# Mutations in a minibinder directed at RimM

A tryptophan, two positions from an aspartate, marks one loop of the target, the ribosome maturation factor RimM from Eubacteriales. The site extends from there across neighbouring strands to the protein's C-terminal tail. All structures and effects described here are a model's predictions, plausible but untested by experiment.

Target sequence: MRRYSMPELLECGRIINTHGVRGEVKIDPWCDSPVLFEQLPCLYIDGTAYSITQSRPHKGFVLCKLEGIDSPDQAMTLKNKVVYLDRDQVELEDGAYFIADIIGFSVYDTRTEQIIGTLEEVRPSPASDLYCIATPRGQVLIPAVPAFVHRVDFENRRLELNTIPGMLPDEN

Starting 69-residue minibinder: QPRLRRRGGTRPIARMRVIRRSPDDPRVDIELYDEDGRLVDVARIDREHLDEFIDGWREAFPDIEIVYE

The predicted pose of the binder on its target:
């Protein structure tokens, strides 16, 4: 039986070291949700699925025991590799979304009443993310705060802004 | 309110320079710098909008250093 579509794999961290004598891997997580790794049935590393038999937080990192990785030597073969999750196996809290889901949204500005460009990148941070928007006249950074962001419209794949005159590249 | 997921490390915005370019120009130049001192964005804001612009950036980055020149 084949799935409806190929799994959409999303980067969720990187293995930075081994841990312990039983072959755990220490992951630098690329997410701000503490429950993400607890719900994952597996991680994908170089296209290979590894079942997670145990995961736990550890000093800002995640320690994972992967099925088939049972020694420090085996875990070391995975060091420095990026780990991926299957998007279809993750249930997000209401209002949450993956950054990958909004890259490419058209960007509409309520002040100028125009589509000004495309969301090219999101630079996450603990305090506030920055939206990096590609426009025909150049890139602009917009903090993801209510003062500048009206809404994120998933139905229409559109980011709506409230800009101040002079924030857009063709105005400066 | 959508929640964003972190994707790797970040370089937060650490400093904003508010620069008067000409005595006759009612606008100010804005330069935004990351924590490594790299210039990452610019804007030119009318003085009447400056407080609103700064307030929005402070909401995003409460510890941002603002230097007036």
């Amino acid at each position: 039986m084949r799935r409806y579509s190929m799994p959409e794999l999303l980067e969720c961290g990187r293995i930075i070291n081994t841990h312990g004598v039983r072959g755990e891997v220490k992951i630098d997580p690329w997410c701000d949700s503490p429950v993400l790794f607890e719900q994952l049935p597996c991680l994908y590393i170089d296209g290979t699925a590894y079942s997670i038999t145990q995961s736990r937080p550890h000093k800002g990192f995640v320690l994972c025991k992967l099925e088939g990785i049972d020694s420090p030597d085996q875990a070391m073969t995975l060091k420095n590799k990026v780990v991926y999750l299957d998007r279809d196996q993750v249930e997000l809290e209401d209002g949450a979304y993956f950054i990958a889901d909004i890259i490419g949204f058209s960007v509409y500005d309520t002040r100028t009443e125009q589509i000004i460009g495309t969301l090219e990148e999101v630079r996450p941070s603990p305090a506030s993310d920055l939206y990096c928007i590609a426009t025909p006249r150049g890139q602009v950074l917009i903090p993801a705060v209510p003062a500048f962001v009206h809404r994120v419209d998933f139905e229409n794949r559109r980011l709506e802004l409230n800009t101040i005159p002079g924030m857009l590249p063709d105005e400066n | 309110q959508p929640r964003l997921r972190r994707r790797g490390g970040t370089r937060p915005i650490a400093r904003m320079r508010v620069i008067r370019r000409s005595p006759d120009d009612p606008r100010v130049d804005i330069e935004l710098y990351d924590e490594d001192g790299r210039l990452v964005d610019v804007a030119r804001i009318d003085r009447e909008h400056l407080d609103e612009f700064i307030d929005g950036w402070r909401e995003a980055f409460p510890d941002i250093e603002i230097v007036y020149e």

Each mutant is made from, and compared with, the best design so far, called the parent.

## R3K+L4F

The binder is changed by R3K+L4F, and the predicted result is enhanced binding. Both original residues, in the N-terminal loop, only graze the target. K3 now lies against target I99 and forms a salt bridge with D129, while F4 settles among target C12, C31, L36, L85 and F98, a nonpolar group suited to an aromatic ring. Neither mutation can be credited alone. This mutant becomes the parent.

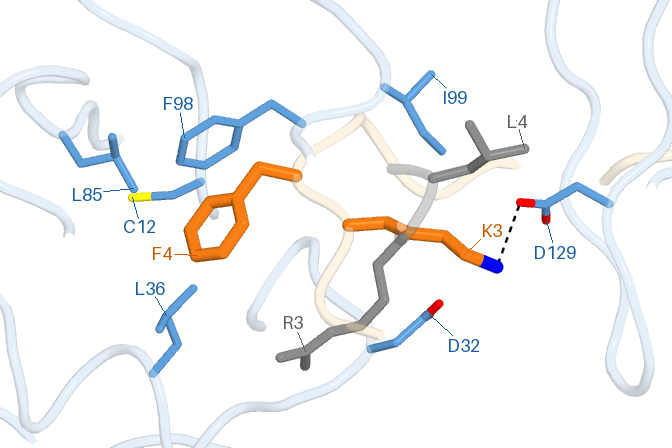
R3K+L4F near target L36, F98, I99 and D129, with old side chains gray, new ones orange and target residues blue. Dashes in these pictures mark polar contacts in a single prediction; a bond that most other predictions lack is treated as absent in the text.

## A43E

The modelled grip of the A43E mutant loosens sharply. A43, in the third strand, sits at the fringe of target G166, M167 and N172, and with glutamate there the binder cannot be placed reliably. A larger, charged side chain may not fit this spot. The parent stays.

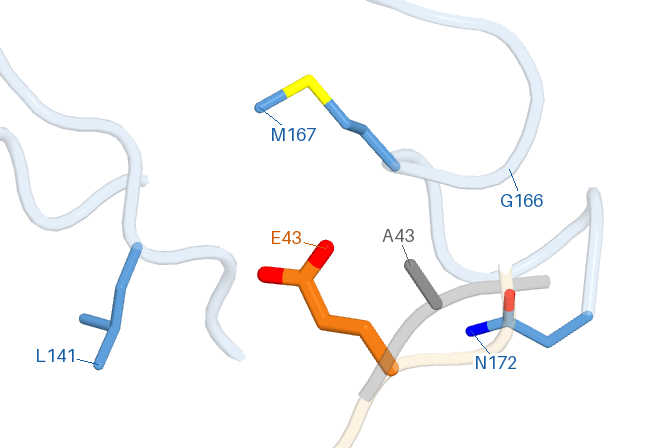
A43E with target L141, G166, M167 and N172.

## D41A

Against the target, D41A makes for a worse predicted binder and is dropped. Alanine still touches target L141 but cannot make the aspartate's hydrogen bond to its backbone. Farther along the same strand, V42 and R44 lose hydrogen bonds to target N172 and G166, suggesting that D41 helps hold the strand in position.

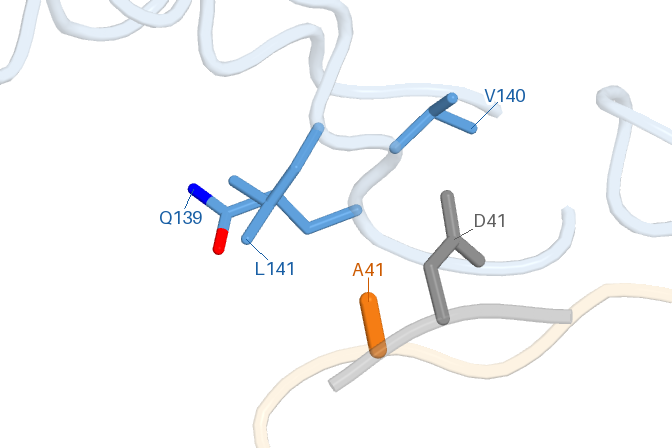
D41A with target Q139, V140 and L141.

## R44F+A60Q

Relative to the parent, R44F+A60Q greatly weakens the predicted association. In the parent, strand residue R44 pairs its backbone with target G166 and rests against N172, while helix residue A60 meets target P143. The mutant has no dependable modelled placement, so the fault could lie with either mutation. Neither is kept.

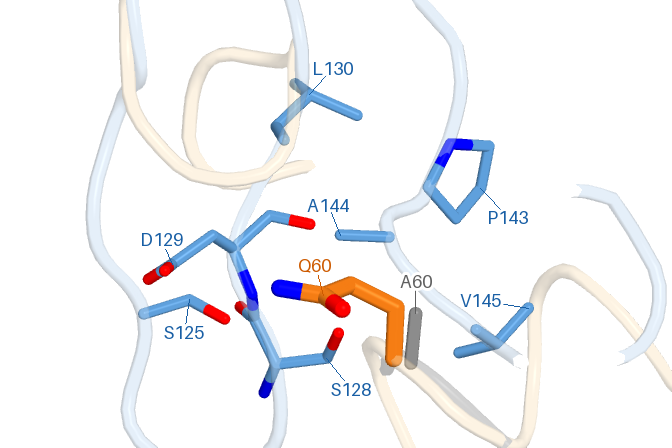
A60Q, laid onto the parent's pose, near target S125, L130, P143 and V145.

## R7T

Changing the binder by R7T brings a severe predicted impairment, and the parent stands. Both side chains contact target W30, though threonine lacks arginine's reach and positive charge, which can favor an aromatic face. Elsewhere, Q1, V42 and W57 lose contacts with target G95, N172 and F148, respectively. The contacts alone do not explain so large an effect.

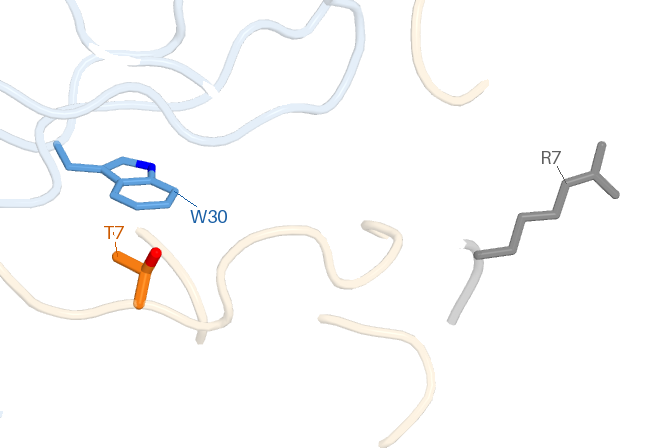
R7T beside target W30.

## R5N

The computed grip of the R5N mutant tightens. Asparagine keeps the loop's backbone pairing with target W30, adds contacts with E11 and F98, and hydrogen-bonds to the backbone of target I99 and A100. Its short amide appears to suit these nearby backbone groups. Binder F4 also shifts, leaving target C12 and L85 for L92 and pairing its backbone with Y97 and I99. This mutant becomes the parent.

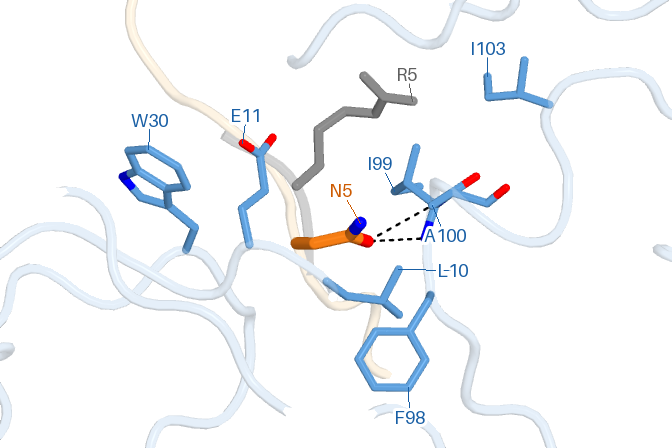
R5N among target E11, W30, F98, I99 and A100.

## A60M+F61L

A60M+F61L makes for a far worse predicted binder. At the end of the parent's helix, A60 hydrogen-bonds through its backbone to target S125 and A127, and F61 covers target S125, P126 and L130. The model finds no convincing arrangement for the mutant. Methionine may crowd this close approach, although the leucine could also be responsible. The pair is discarded.

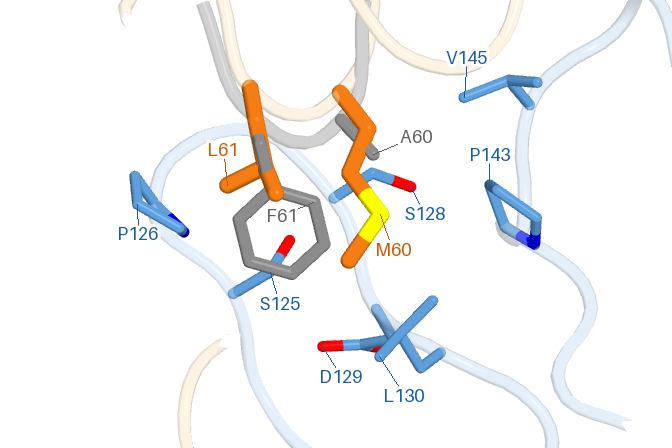
A60M+F61L, laid onto the parent's pose, near target S125, P126, L130 and P143.

## R6L+V42Q

Relative to the parent, R6L+V42Q weakens the modelled association and is set aside. Loop residue R6 forms salt bridges with target D32 and D129 and pairs its backbone with W30, whereas leucine makes only glancing contact. Strand position 42 is marginal to target N172 before and after. The lost charge pairing is the likelier cause, though it is not isolated.

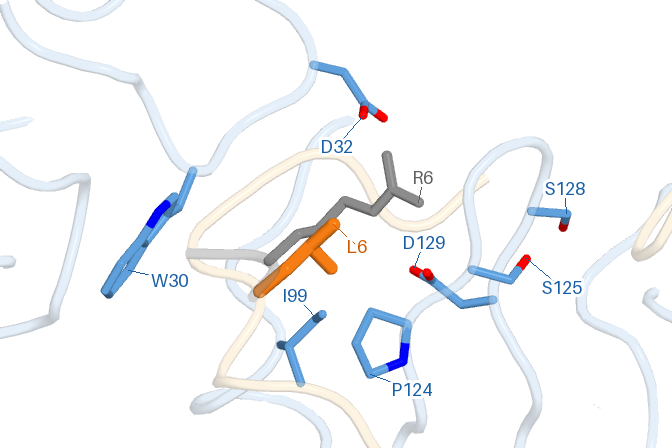
R6L near target W30, D32 and D129.

## G56I

The binder is changed by G56I, with no net effect predicted. Isoleucine reaches from the helix to target A147 and F148, where glycine offers almost no contact. However, binder N5, T10 and E59 lose touch with target E11, P124 and V145, respectively, which may offset the gain. The parent is retained.

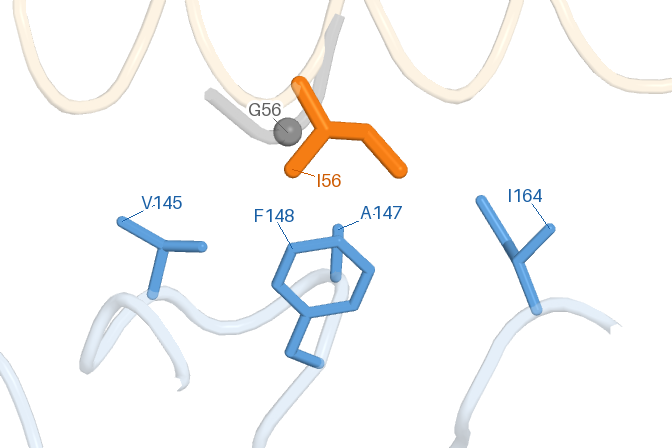
G56I with target V145, A147, F148 and I164.

## F4A

The predicted grip of the F4A mutant neither tightens nor loosens appreciably. F4 lies among target C31, S33, L36, L92, A96 and F98, while alanine makes no lasting contact. New contacts from binder W57 to target F148 and from A60 to P143 may compensate. Well seated as it looks, the ring seems dispensable in this parent, which nevertheless stays.

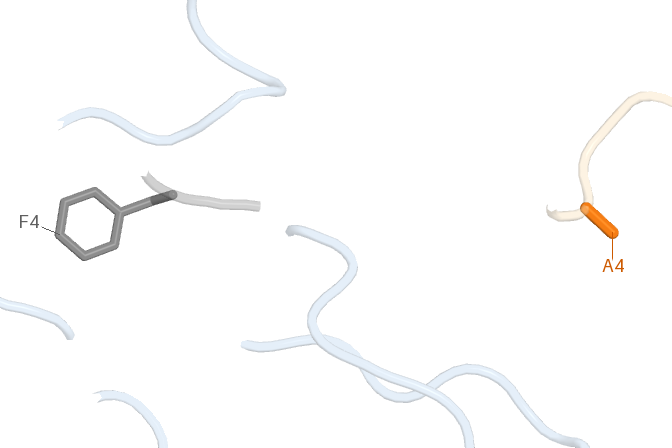
F4A, with no target residue close enough to be drawn.

## D46S+E52D

Against the target, D46S+E52D makes for a much worse computed binder. Strand position 46 has no stable target contact in either form. In the helix, E52 rests against target I164, which the shorter aspartate scarcely reaches. That small loss hardly explains the outcome; aspartate's poorer fit to helices, or a structural role for D46, might contribute. Neither mutation is carried forward.

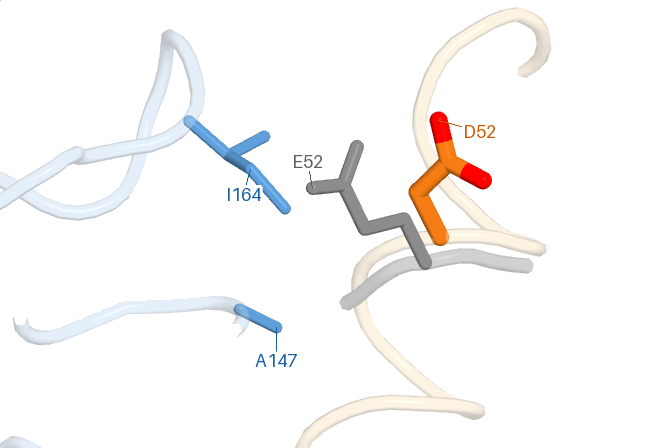
E52D with target A147 and I164.

## W57F+F61H

Relative to the parent, W57F+F61H severely weakens the predicted association, leaving the binder's position uncertain. In the parent, helix residue W57 spans target L130, L141 and P143, and F61 also meets L130. A smaller ring at 57 and a more polar one at 61 plausibly cover this hydrophobic patch less well, but their effects cannot be separated. The parent stays.

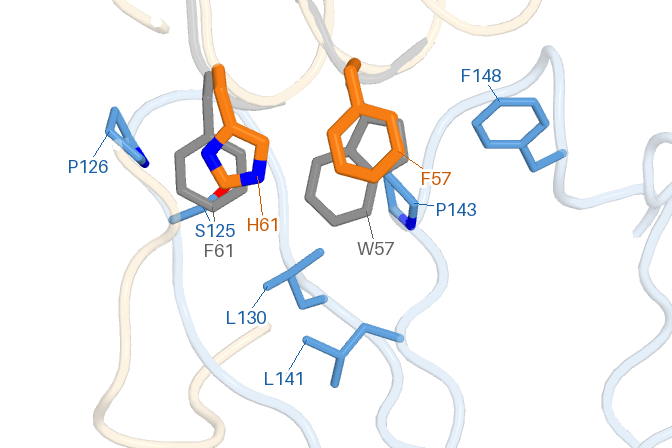
W57F+F61H, laid onto the parent's pose, near target P126, L130, L141 and P143.

## N5M+A43T

Changing the binder by N5M+A43T leads to a large predicted impairment, and the model yields no trustworthy complex. Methionine cannot make the side-chain hydrogen bonds that N5 offers to the backbone of target I99 and A100. Threonine, like glutamate earlier, enlarges position 43 beside the target's tail. Either could account for the result, and both are dropped.

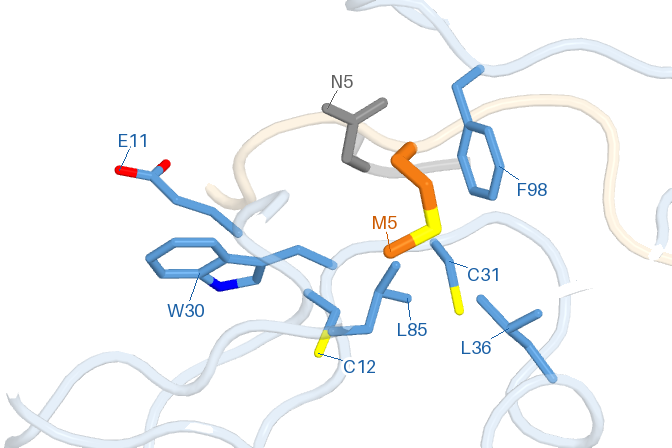
N5M near target E11, W30, L36 and F98.

## D41K+F61T

The modelled grip of the D41K+F61T mutant loosens. Lysine still touches target L141, but its hydrogen bond goes to the backbone of Q139 instead. T61 hydrogen-bonds to target S125 and stays against P126, giving up L130. As with D41A, the bond to the L141 backbone is lost, a possible common cause. The parent is unchanged.

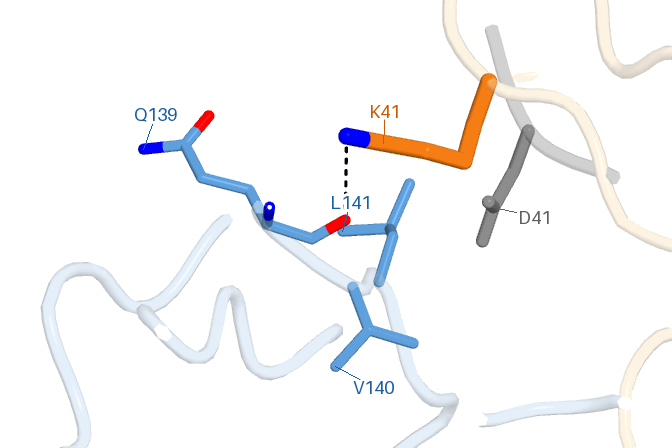
D41K with target Q139, V140 and L141.

## H49L+F61V

Against the target, H49L+F61V makes for a better predicted binder. Leucine keeps the histidine's contacts with target I164 and P165, and is probably a better match for these nonpolar residues. V61 only brushes target S125 and P126 and leaves L130, while binder A60 gains a backbone hydrogen bond with target S128. Credit cannot be divided, but a ring at 61 is evidently not required here. Both mutations are kept.

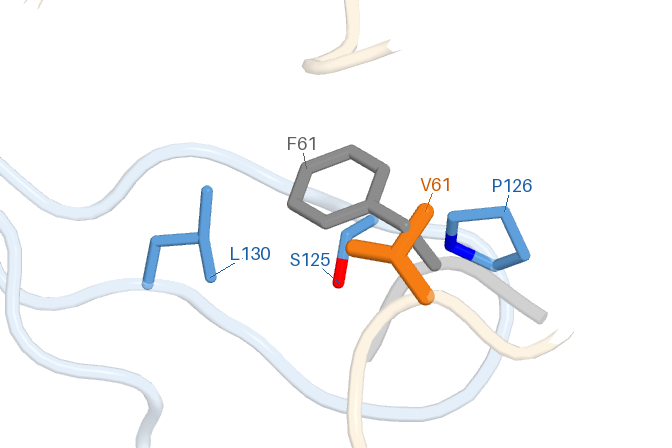
F61V with target S125, P126 and L130.

## The resulting design and what RimM favors

The best design carries R3K+L4F+R5N+H49L+F61V. It is predicted to bind far better than the starting design, and its interface is modelled with confidence.

Final sequence: QPKFNRRGGTRPIARMRVIRRSPDDPRVDIELYDEDGRLVDVARIDRELLDEFIDGWREAVPDIEIVYE

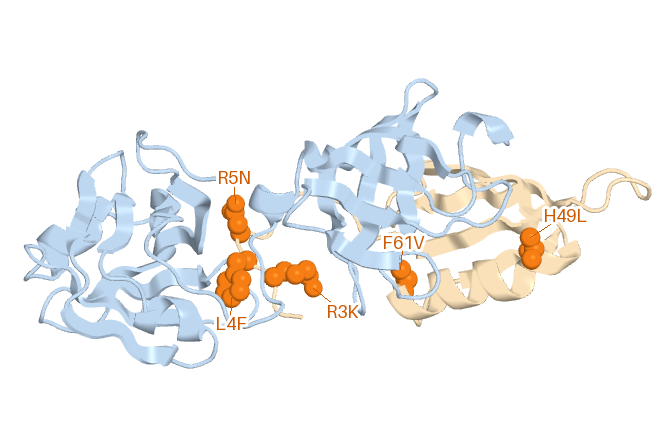
The final complex, with the target pale blue, the binder pale orange and side chains that differ from the start as orange spheres.

In the binder's N-terminal loop, the predictions favor backbone pairing with target W30, asparagine at 5 for hydrogen bonds to the target's backbone, and arginine at 7 and probably at 6, facing target D32. Position 4 accepts either phenylalanine or alanine.

In the third strand, they favor aspartate at 41, bonded to the backbone of target L141, and a small residue at 43, next to where the backbone of R44 pairs with target G166.

Along the helix, the favored design sets nonpolar I45 (just before it), L49 and F53 against target I164, and W57 across target L130, L141 and P143. A60 lies close to the target loop from S125 to S128, and valine is accepted at 61. These preferences are less certain, since none is tested alone. Added bulk at 56 brings no predicted gain.

The predictions argue most directly against glutamate at 43, threonine at 7 and alanine at 41. Paired mutations also counsel caution about enlarging 60, shortening 52, or replacing R44 or W57.